The target was an SDR family NAD(P)-dependent oxidoreductase from Bradyrhizobium.

Target sequence: MNDRFKDKVIIVTGAGNGIGAAAARRFHGEGAIVVLNGRREFKLAEVGAELGTDRCMIRSGDVSIAEDVESLVANVVQRFGRIDILVN

Starting nanobody, numbered sequentially along the chain: QVQLVESGGGLVQAEGSLRLSCLVSGDAFAFFDLGWYRQAPGKQREFVARIDNFGSTKYADSVRGRFTISKDNSKKTLYLQMGSLQPEDTAVYYCRLDSGRSYWGQGTQVTVSS

In silico complex, binder last:
Amino acid sequence: MNDRFKDKVIIVTGAGNGIGAAAARRFHGEGAIVVLNGRREFKLAEVGAELGTDRCMIRSGDVSIAEDVESLVANVVQRFGRIDILVN
Amino acid sequence: QVQLVESGGGLVQAEGSLRLSCLVSGDAFAFFDLGWYRQAPGKQREFVARIDNFGSTKYADSVRGRFTISKDNSKKTLYLQMGSLQPEDTAVYYCRLDSGRSYWGQGTQVTVSS
Repeated sequence: MNDRFKDKVIIVTGAGNGIGAAAARRFHGEGAIVVLNGRREFKLAEVGAELGTDRCMIRSGDVSIAEDVESLVANVVQRFGRIDILVN
Repeated sequence: QVQLVESGGGLVQAEGSLRLSCLVSGDAFAFFDLGWYRQAPGKQREFVARIDNFGSTKYADSVRGRFTISKDNSKKTLYLQMGSLQPEDTAVYYCRLDSGRSYWGQGTQVTVSS
């Protein structure tokens, strides 16, 4: 494990499924703060349980809905002051 | 299928203390922001306290120093320890979970008598 993404704030959309979950695991394992985003909280919870609570946050929502995207961005910026990477 | 159930409300004399609990059903409790709000009759629901998934807390000015928010991830329970209660604290207290959507409990009545 390395710290390639230490202190980076990364939002992973579709994080409850296949490729998104794999991306979240990789960034988290490399030191990132990972925000798991997707429509189904249960799927996000499964990924969260795998990663643990350290540097991991869940924000459910539908990225096709402007209000959900605005809420997601505002919450992450309020909490961390930055967003470094958005993974679709 | 997140459900929140508040308990611990009741009637208490001024300067007294109460501890509210909010039991949260569903997975991923530890990953969400949690908070307490209250609503007195005829008033808008107002913020009381919140705790984020990393343990950072924030309080309304009116309760700072008197109320303490905490949580127990293993019990999926959010707490509000209320001290130095005054009649102005009388309200229905609501638990909130913010996952990107807001989930609210049905509330628990707190009544502070003089």

All structures and binding effects described here were computed, and none was measured.

## Round 1

Swapping binder aspartate 52 to serine and phenylalanine 54 to methionine made the modelled interaction far weaker. Asp52 had formed a salt bridge with target Arg79, while Phe54 lay against target Arg55, Arg79 and Phe80. The variant had no reliable placement, so the starting design remained the reference.

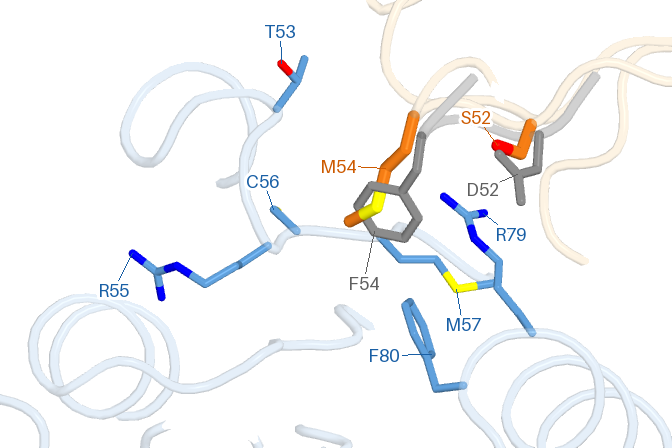
Binder positions 52 (Asp to Ser) and 54 (Phe to Met) near target Arg55, Arg79 and Phe80, with old side chains gray, new ones orange and target residues blue. These views use one predicted model apiece and draw its polar contacts as dashes; the text counts only contacts that most of the models share.

## Round 2

Aspartate 52 to tryptophan, serine 99 to threonine and tyrosine 103 to arginine left predicted binding about level. Trp52 traded the salt bridge for packing against target Gln78 and Arg79. Thr99 kept hydrogen bonds to target Glu41 and Ser60, and Arg103 paired with Glu41. Gains and losses may have cancelled, and the reference stood.

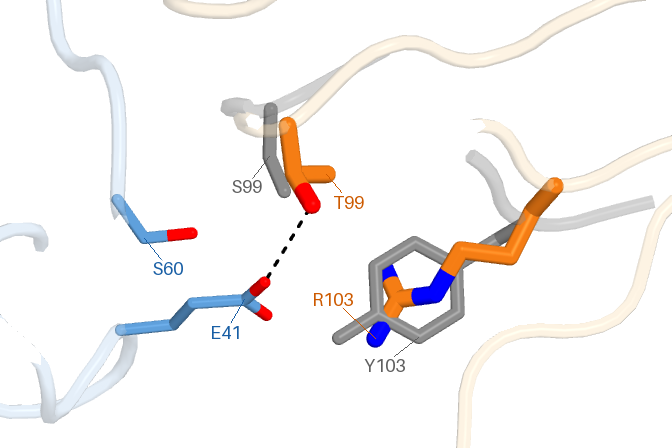
Binder Thr99 and Arg103 replacing serine and tyrosine, beside target Glu41 and Ser60.

## Round 3

With phenylalanine 32 to tyrosine, the design outperformed the reference in silico and replaced it. The CDR1 ring still rested on target Ile58, but now also met and hydrogen-bonded to Glu41, a helix residue. The added hydroxyl probably helped by giving that carboxylate a partner. Binder Asp33 also gained a salt bridge to target Arg59.

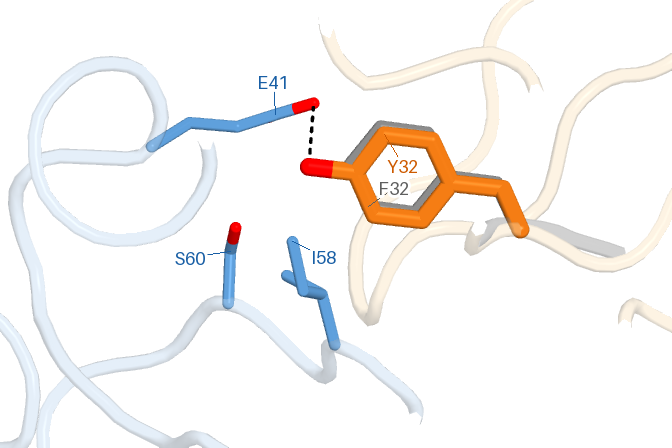
Tyrosine replacing binder Phe32, with target Glu41, Ile58 and Ser60.

## Round 4

Phenylalanine 54 to tyrosine was predicted to bind far more weakly and was dropped. This CDR2 ring left target Arg55, Cys56, Met57 and Phe80 for Arg79. Binder Asp52 lost its bridge to Arg79, and binder Asn53 its bond to the Cys56 backbone. The cost seemed to come from unsettling this particular loop arrangement.

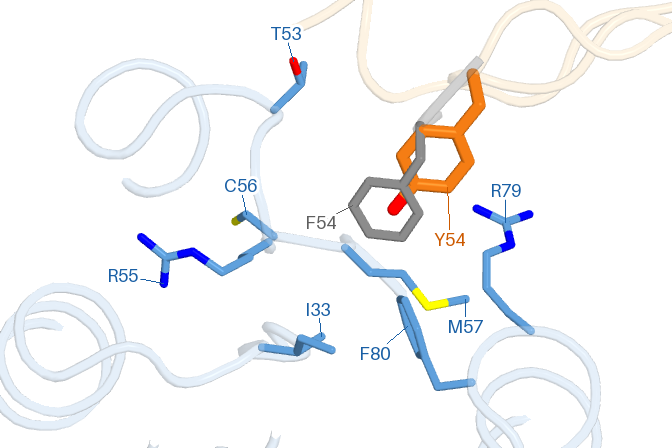
Tyrosine replacing binder Phe54, near target Arg55, Cys56, Met57, Arg79 and Phe80.

## Round 5

Aspartate 52 to glycine with tyrosine 103 to aspartate underperformed badly in silico and was set aside. No trustworthy complex emerged. Glycine could not pair with target Arg79, and aspartate put a like charge where tyrosine had hydrogen-bonded to target Glu41. Either could have been responsible.

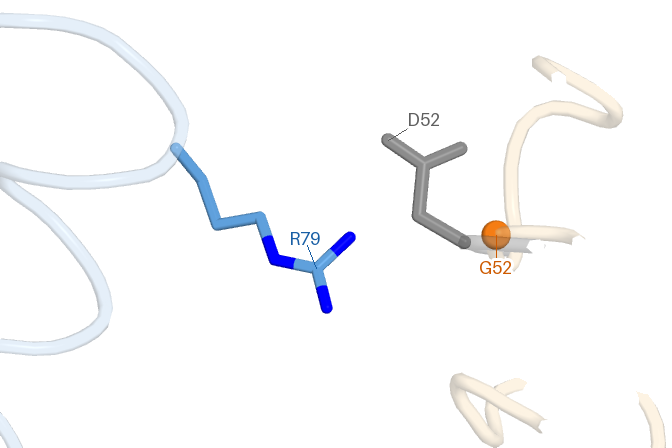
Glycine replacing binder Asp52, opposite target Arg79.

## Round 6

After glycine 100 to arginine and arginine 101 to alanine, the modelled interaction became much weaker. Both CDR3 residues had only grazed the target. Arg100 reached target Ser60 and Gly61 and paired with Asp68, while Ala101 made no lasting contact. Binder Asp98 and Ser99 lost their links to target Arg59 and Glu41, perhaps outweighing the new bridge. The reference was unchanged.

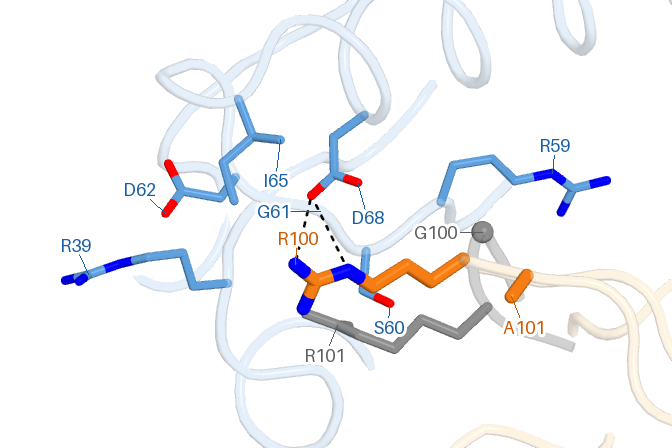
Binder Arg100 and Ala101 replacing glycine and arginine, near target Arg59, Ser60, Gly61 and Asp68.

## Round 7

Asparagine 53 to glutamine together with glycine 100 to leucine was predicted to bind far more tightly, and became the reference. Leu100 nestled among target strand residue Arg59, loop residue Ser60 and helix residues Asp68, Ser71 and Leu72, its backbone bonding to Ser71. It plausibly filled space that glycine had left empty.

The longer Gln53 kept hydrogen bonds to target Arg79 and the Cys56 backbone, and added the Thr53 backbone. The nanobody also shifted, bringing its Asp27 against target Glu41 and breaking its Asp52 bridge to Arg79. Neither swap could be credited alone.

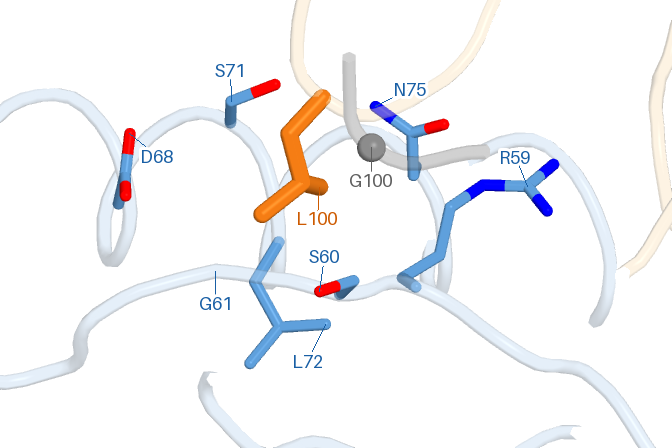
Leucine replacing binder Gly100, among target Arg59, Ser60, Asp68, Ser71 and Leu72.

## Round 8

Phenylalanine 31 to valine plus aspartate 98 to glutamate greatly weakened the modelled interaction, and neither was kept. Phe31 had covered target Gly48, Gly52, Thr53, Cys56 and Ile58, whereas Asp98 only brushed Arg59. Losing the broad ring seemed the likelier cause, though the variant could not be placed reliably.

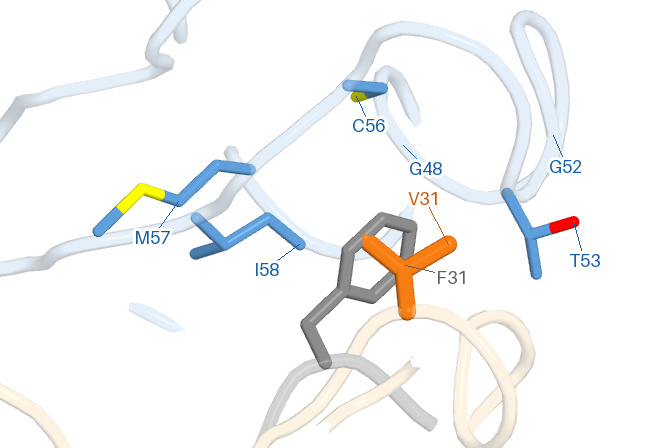
Valine replacing binder Phe31, beside target Gly48, Gly52, Thr53, Cys56 and Ile58.

## Round 9

Phenylalanine 54 to tyrosine, tried on the current reference, made no appreciable difference in silico and was not adopted. Phe54 had by now leaned only on target Arg79, and tyrosine skimmed that area. The contrast with round 4 suggested that a swap's cost depended on how its loop already sat.

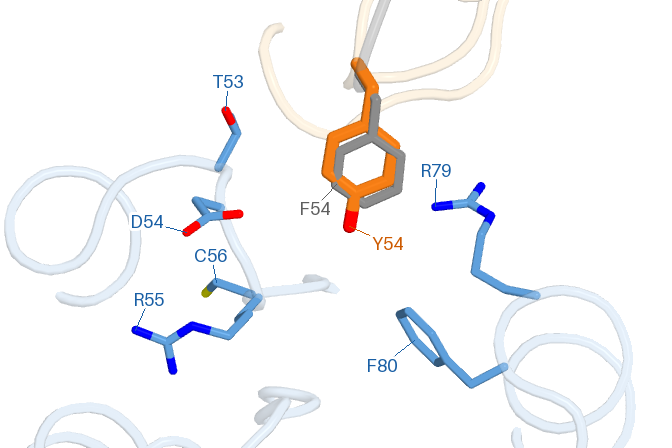
Tyrosine replacing binder Phe54, near target Thr53, Arg55, Cys56, Arg79 and Phe80.

## Round 10

A variant with phenylalanine 31 to leucine, tyrosine 32 to tryptophan and serine 99 to glutamine fell far short of the reference in silico and was discarded. Leu31 no longer reached target Gly52, and binder Asp27 left target Glu41. Trp32 preserved the Glu41 contacts, while Gln99 added hydrogen bonds to target Ile58 and Ser60. These additions evidently did not compensate.

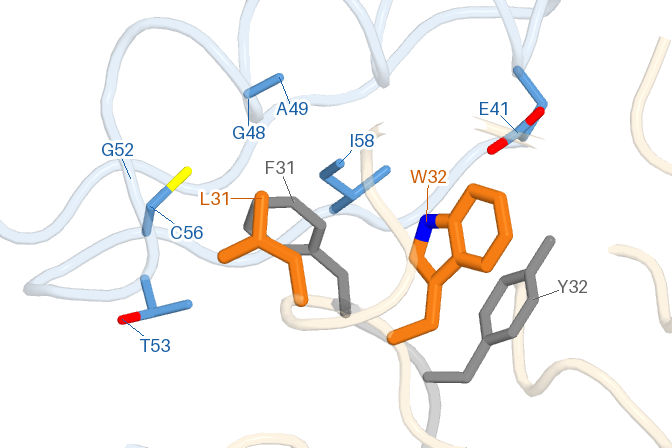
Binder Leu31 and Trp32 replacing phenylalanine and tyrosine, with target Glu41, Gly48, Gly52 and Ile58.

## Round 11

Combining phenylalanine 31 to leucine, tyrosine 32 to methionine and leucine 100 to isoleucine gave much weaker predicted binding, so the reference stayed. The swaps removed the CDR1 rings facing target Ile58 and Glu41 and reshaped the side chain beside target Leu72. Without a dependable complex, their effects could not be separated.

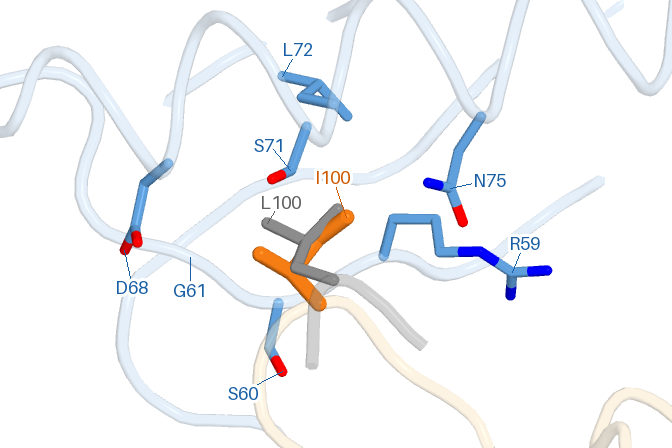
Isoleucine replacing binder Leu100, near target Arg59, Asp68, Ser71 and Leu72.

## Round 12

Glutamine 53 to aspartate underperformed in silico and was rejected. Aspartate formed a salt bridge with target Arg79 but gave up the hydrogen bonds to the target backbone at Thr53 and Cys56. An amide can donate to backbone carbonyls and a carboxylate cannot, which probably mattered more than the charge pair.

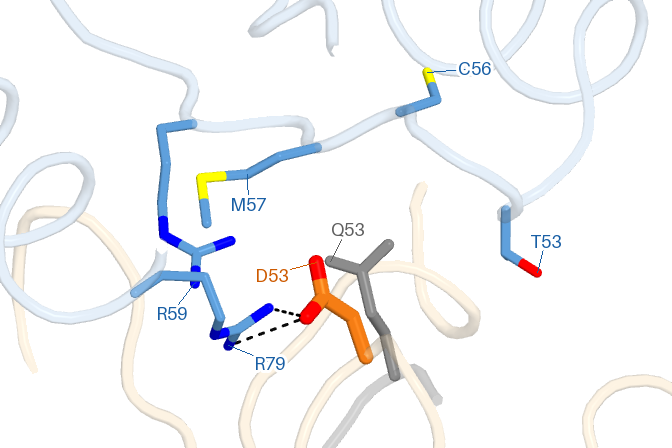
Aspartate replacing binder Gln53, with target Thr53, Cys56 and Arg79.

## Round 13

The modelled interaction got weaker with phenylalanine 54 to tryptophan, serine 99 to aspartate and leucine 100 to isoleucine. Trp54 added contacts with target Thr53 and Phe80, and Asp99 bonded to target Ser60. Ile100 occupied leucine's site but lacked the backbone bond to target Ser71, while binder Gln53 lost its bonds to target Thr53 and Arg79. No single cause stood out, and none was kept.

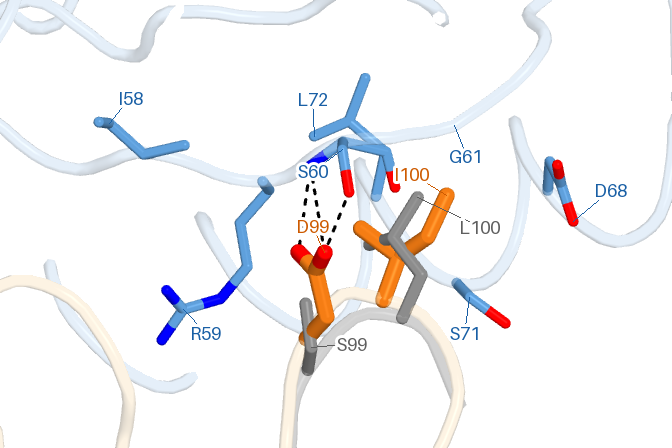
Binder Asp99 and Ile100 replacing serine and leucine, near target Arg59, Ser60, Ser71 and Leu72.

## Round 14

With leucine 100 to tyrosine, the nanobody was predicted to bind much more weakly, so leucine stayed. Tyrosine retained target Ser60, Asp68 and the backbone bond to Ser71, but lost its packing with Arg59, Ser71 and Leu72. The long, flat ring apparently fitted this site less snugly.

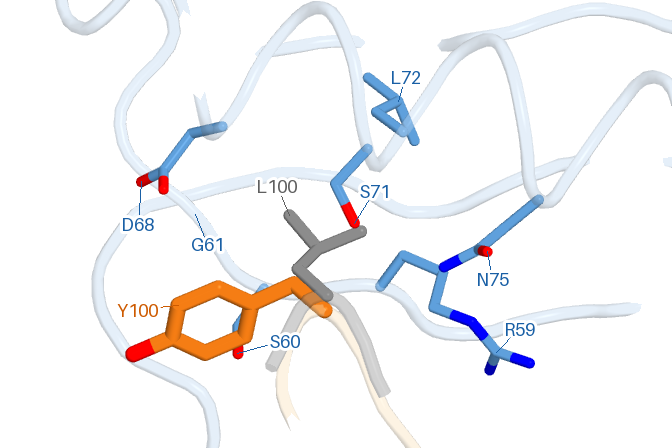
Tyrosine replacing binder Leu100, beside target Arg59, Ser60, Asp68, Ser71 and Leu72.

## Round 15

Alanine 30 to asparagine with phenylalanine 31 to threonine underperformed heavily in silico, leaving the reference in place. The model found no convincing arrangement. Ala30 had scarcely met target Thr53, so suspicion fell on small, polar threonine, which could hardly cover Phe31's patch.

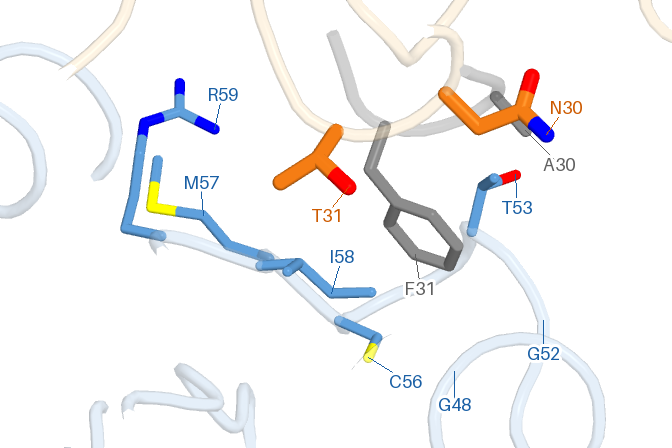
Binder Asn30 and Thr31 replacing alanine and phenylalanine, laid onto the earlier pose near target Gly48, Thr53 and Ile58.

## Round 16

Predicted binding fell steeply with phenylalanine 31 to methionine and tyrosine 32 to asparagine, and both were abandoned. Again the complex was uncertain. Flexible methionine and short asparagine probably could not stand in for rings against the target's Gly48 to Ile58 patch and Glu41.

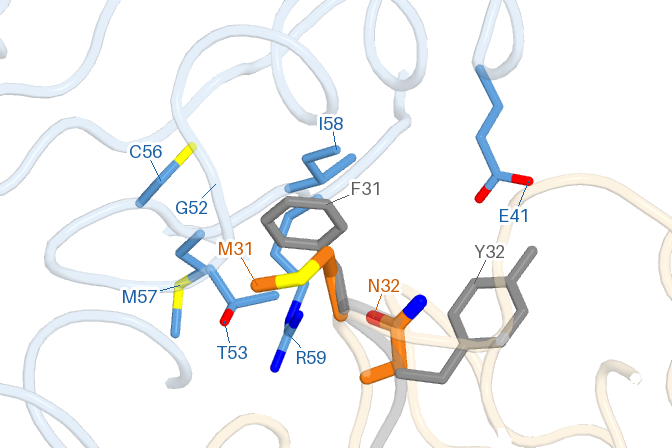
Binder Met31 and Asn32 replacing phenylalanine and tyrosine, laid onto the earlier pose near target Glu41, Cys56 and Ile58.

## Round 17

Alanine 28 to isoleucine made the modelled interaction far weaker and was not retained. Isoleucine kept alanine's contacts with target Glu41 and Ile58 and added Ala45, but binder Asp27 and Tyr32 no longer packed against Glu41. The extra bulk may have pushed its CDR1 neighbors away.

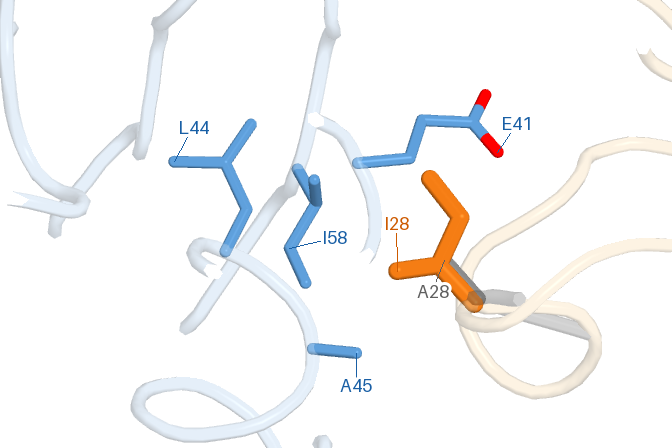
Isoleucine replacing binder Ala28, among target Glu41, Leu44, Ala45 and Ile58.

## Round 18

Alanine 30 to proline, phenylalanine 54 to asparagine and glycine 55 to glutamate together outperformed the reference in silico and were kept. Pro30, like alanine, only grazed target Thr53. Asn54 gave up the ring's contact with target Arg79 and brushed Thr53, while position 55 still made no lasting contact. The contacts did not explain the gain.

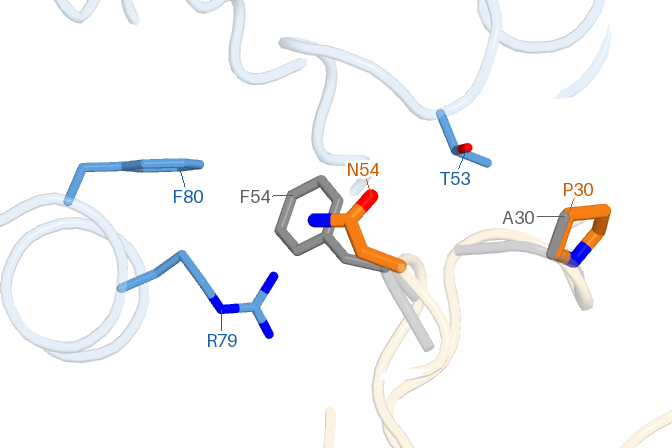
Binder Pro30 and Asn54 replacing alanine and phenylalanine, with target Thr53, Arg79 and Phe80.

## What the predictions favored

The round 18 design was the best overall, with a confidently modelled interface and far tighter predicted binding than the start. It carried Pro30, Tyr32, Gln53, Asn54, Glu55 and Leu100.

Final sequence: QVQLVESGGGLVQAEGSLRLSCLVSGDAFPFYDLGWYRQAPGKQREFVARIDQNESTKYADSVRGRFTISKDNSKKTLYLQMGSLQPEDTAVYYCRLDSLRSYWGQGTQVTVSS

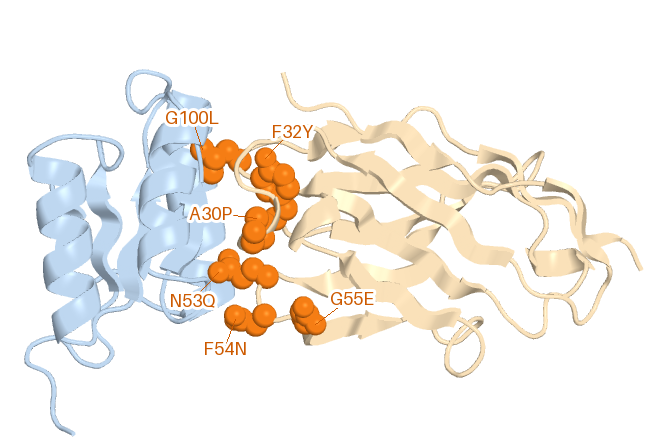
The final complex, with the target pale blue, the binder pale orange and side chains that differ from the start as orange spheres.

In CDR1, the predictions favored a small residue at 28, phenylalanine at 31 across the target's Gly48 to Ile58 patch, and tyrosine at 32 to hydrogen-bond with target Glu41. Every variant lacking Phe31 fared far worse, although each carried other swaps too. In CDR2 they favored glutamine at 53, reaching the target backbone, while 54 ultimately needed no ring. In CDR3 they favored leucine at 100, between target Arg59 and Leu72.

Binder Asp33 paired with target Arg59 and Arg79, and binder Arg101 with target Asp68, though neither was tested alone. The predictions argued against bulk at 28, an acid at 53 and tyrosine at 100, and against adding a salt bridge at the expense of established contacts.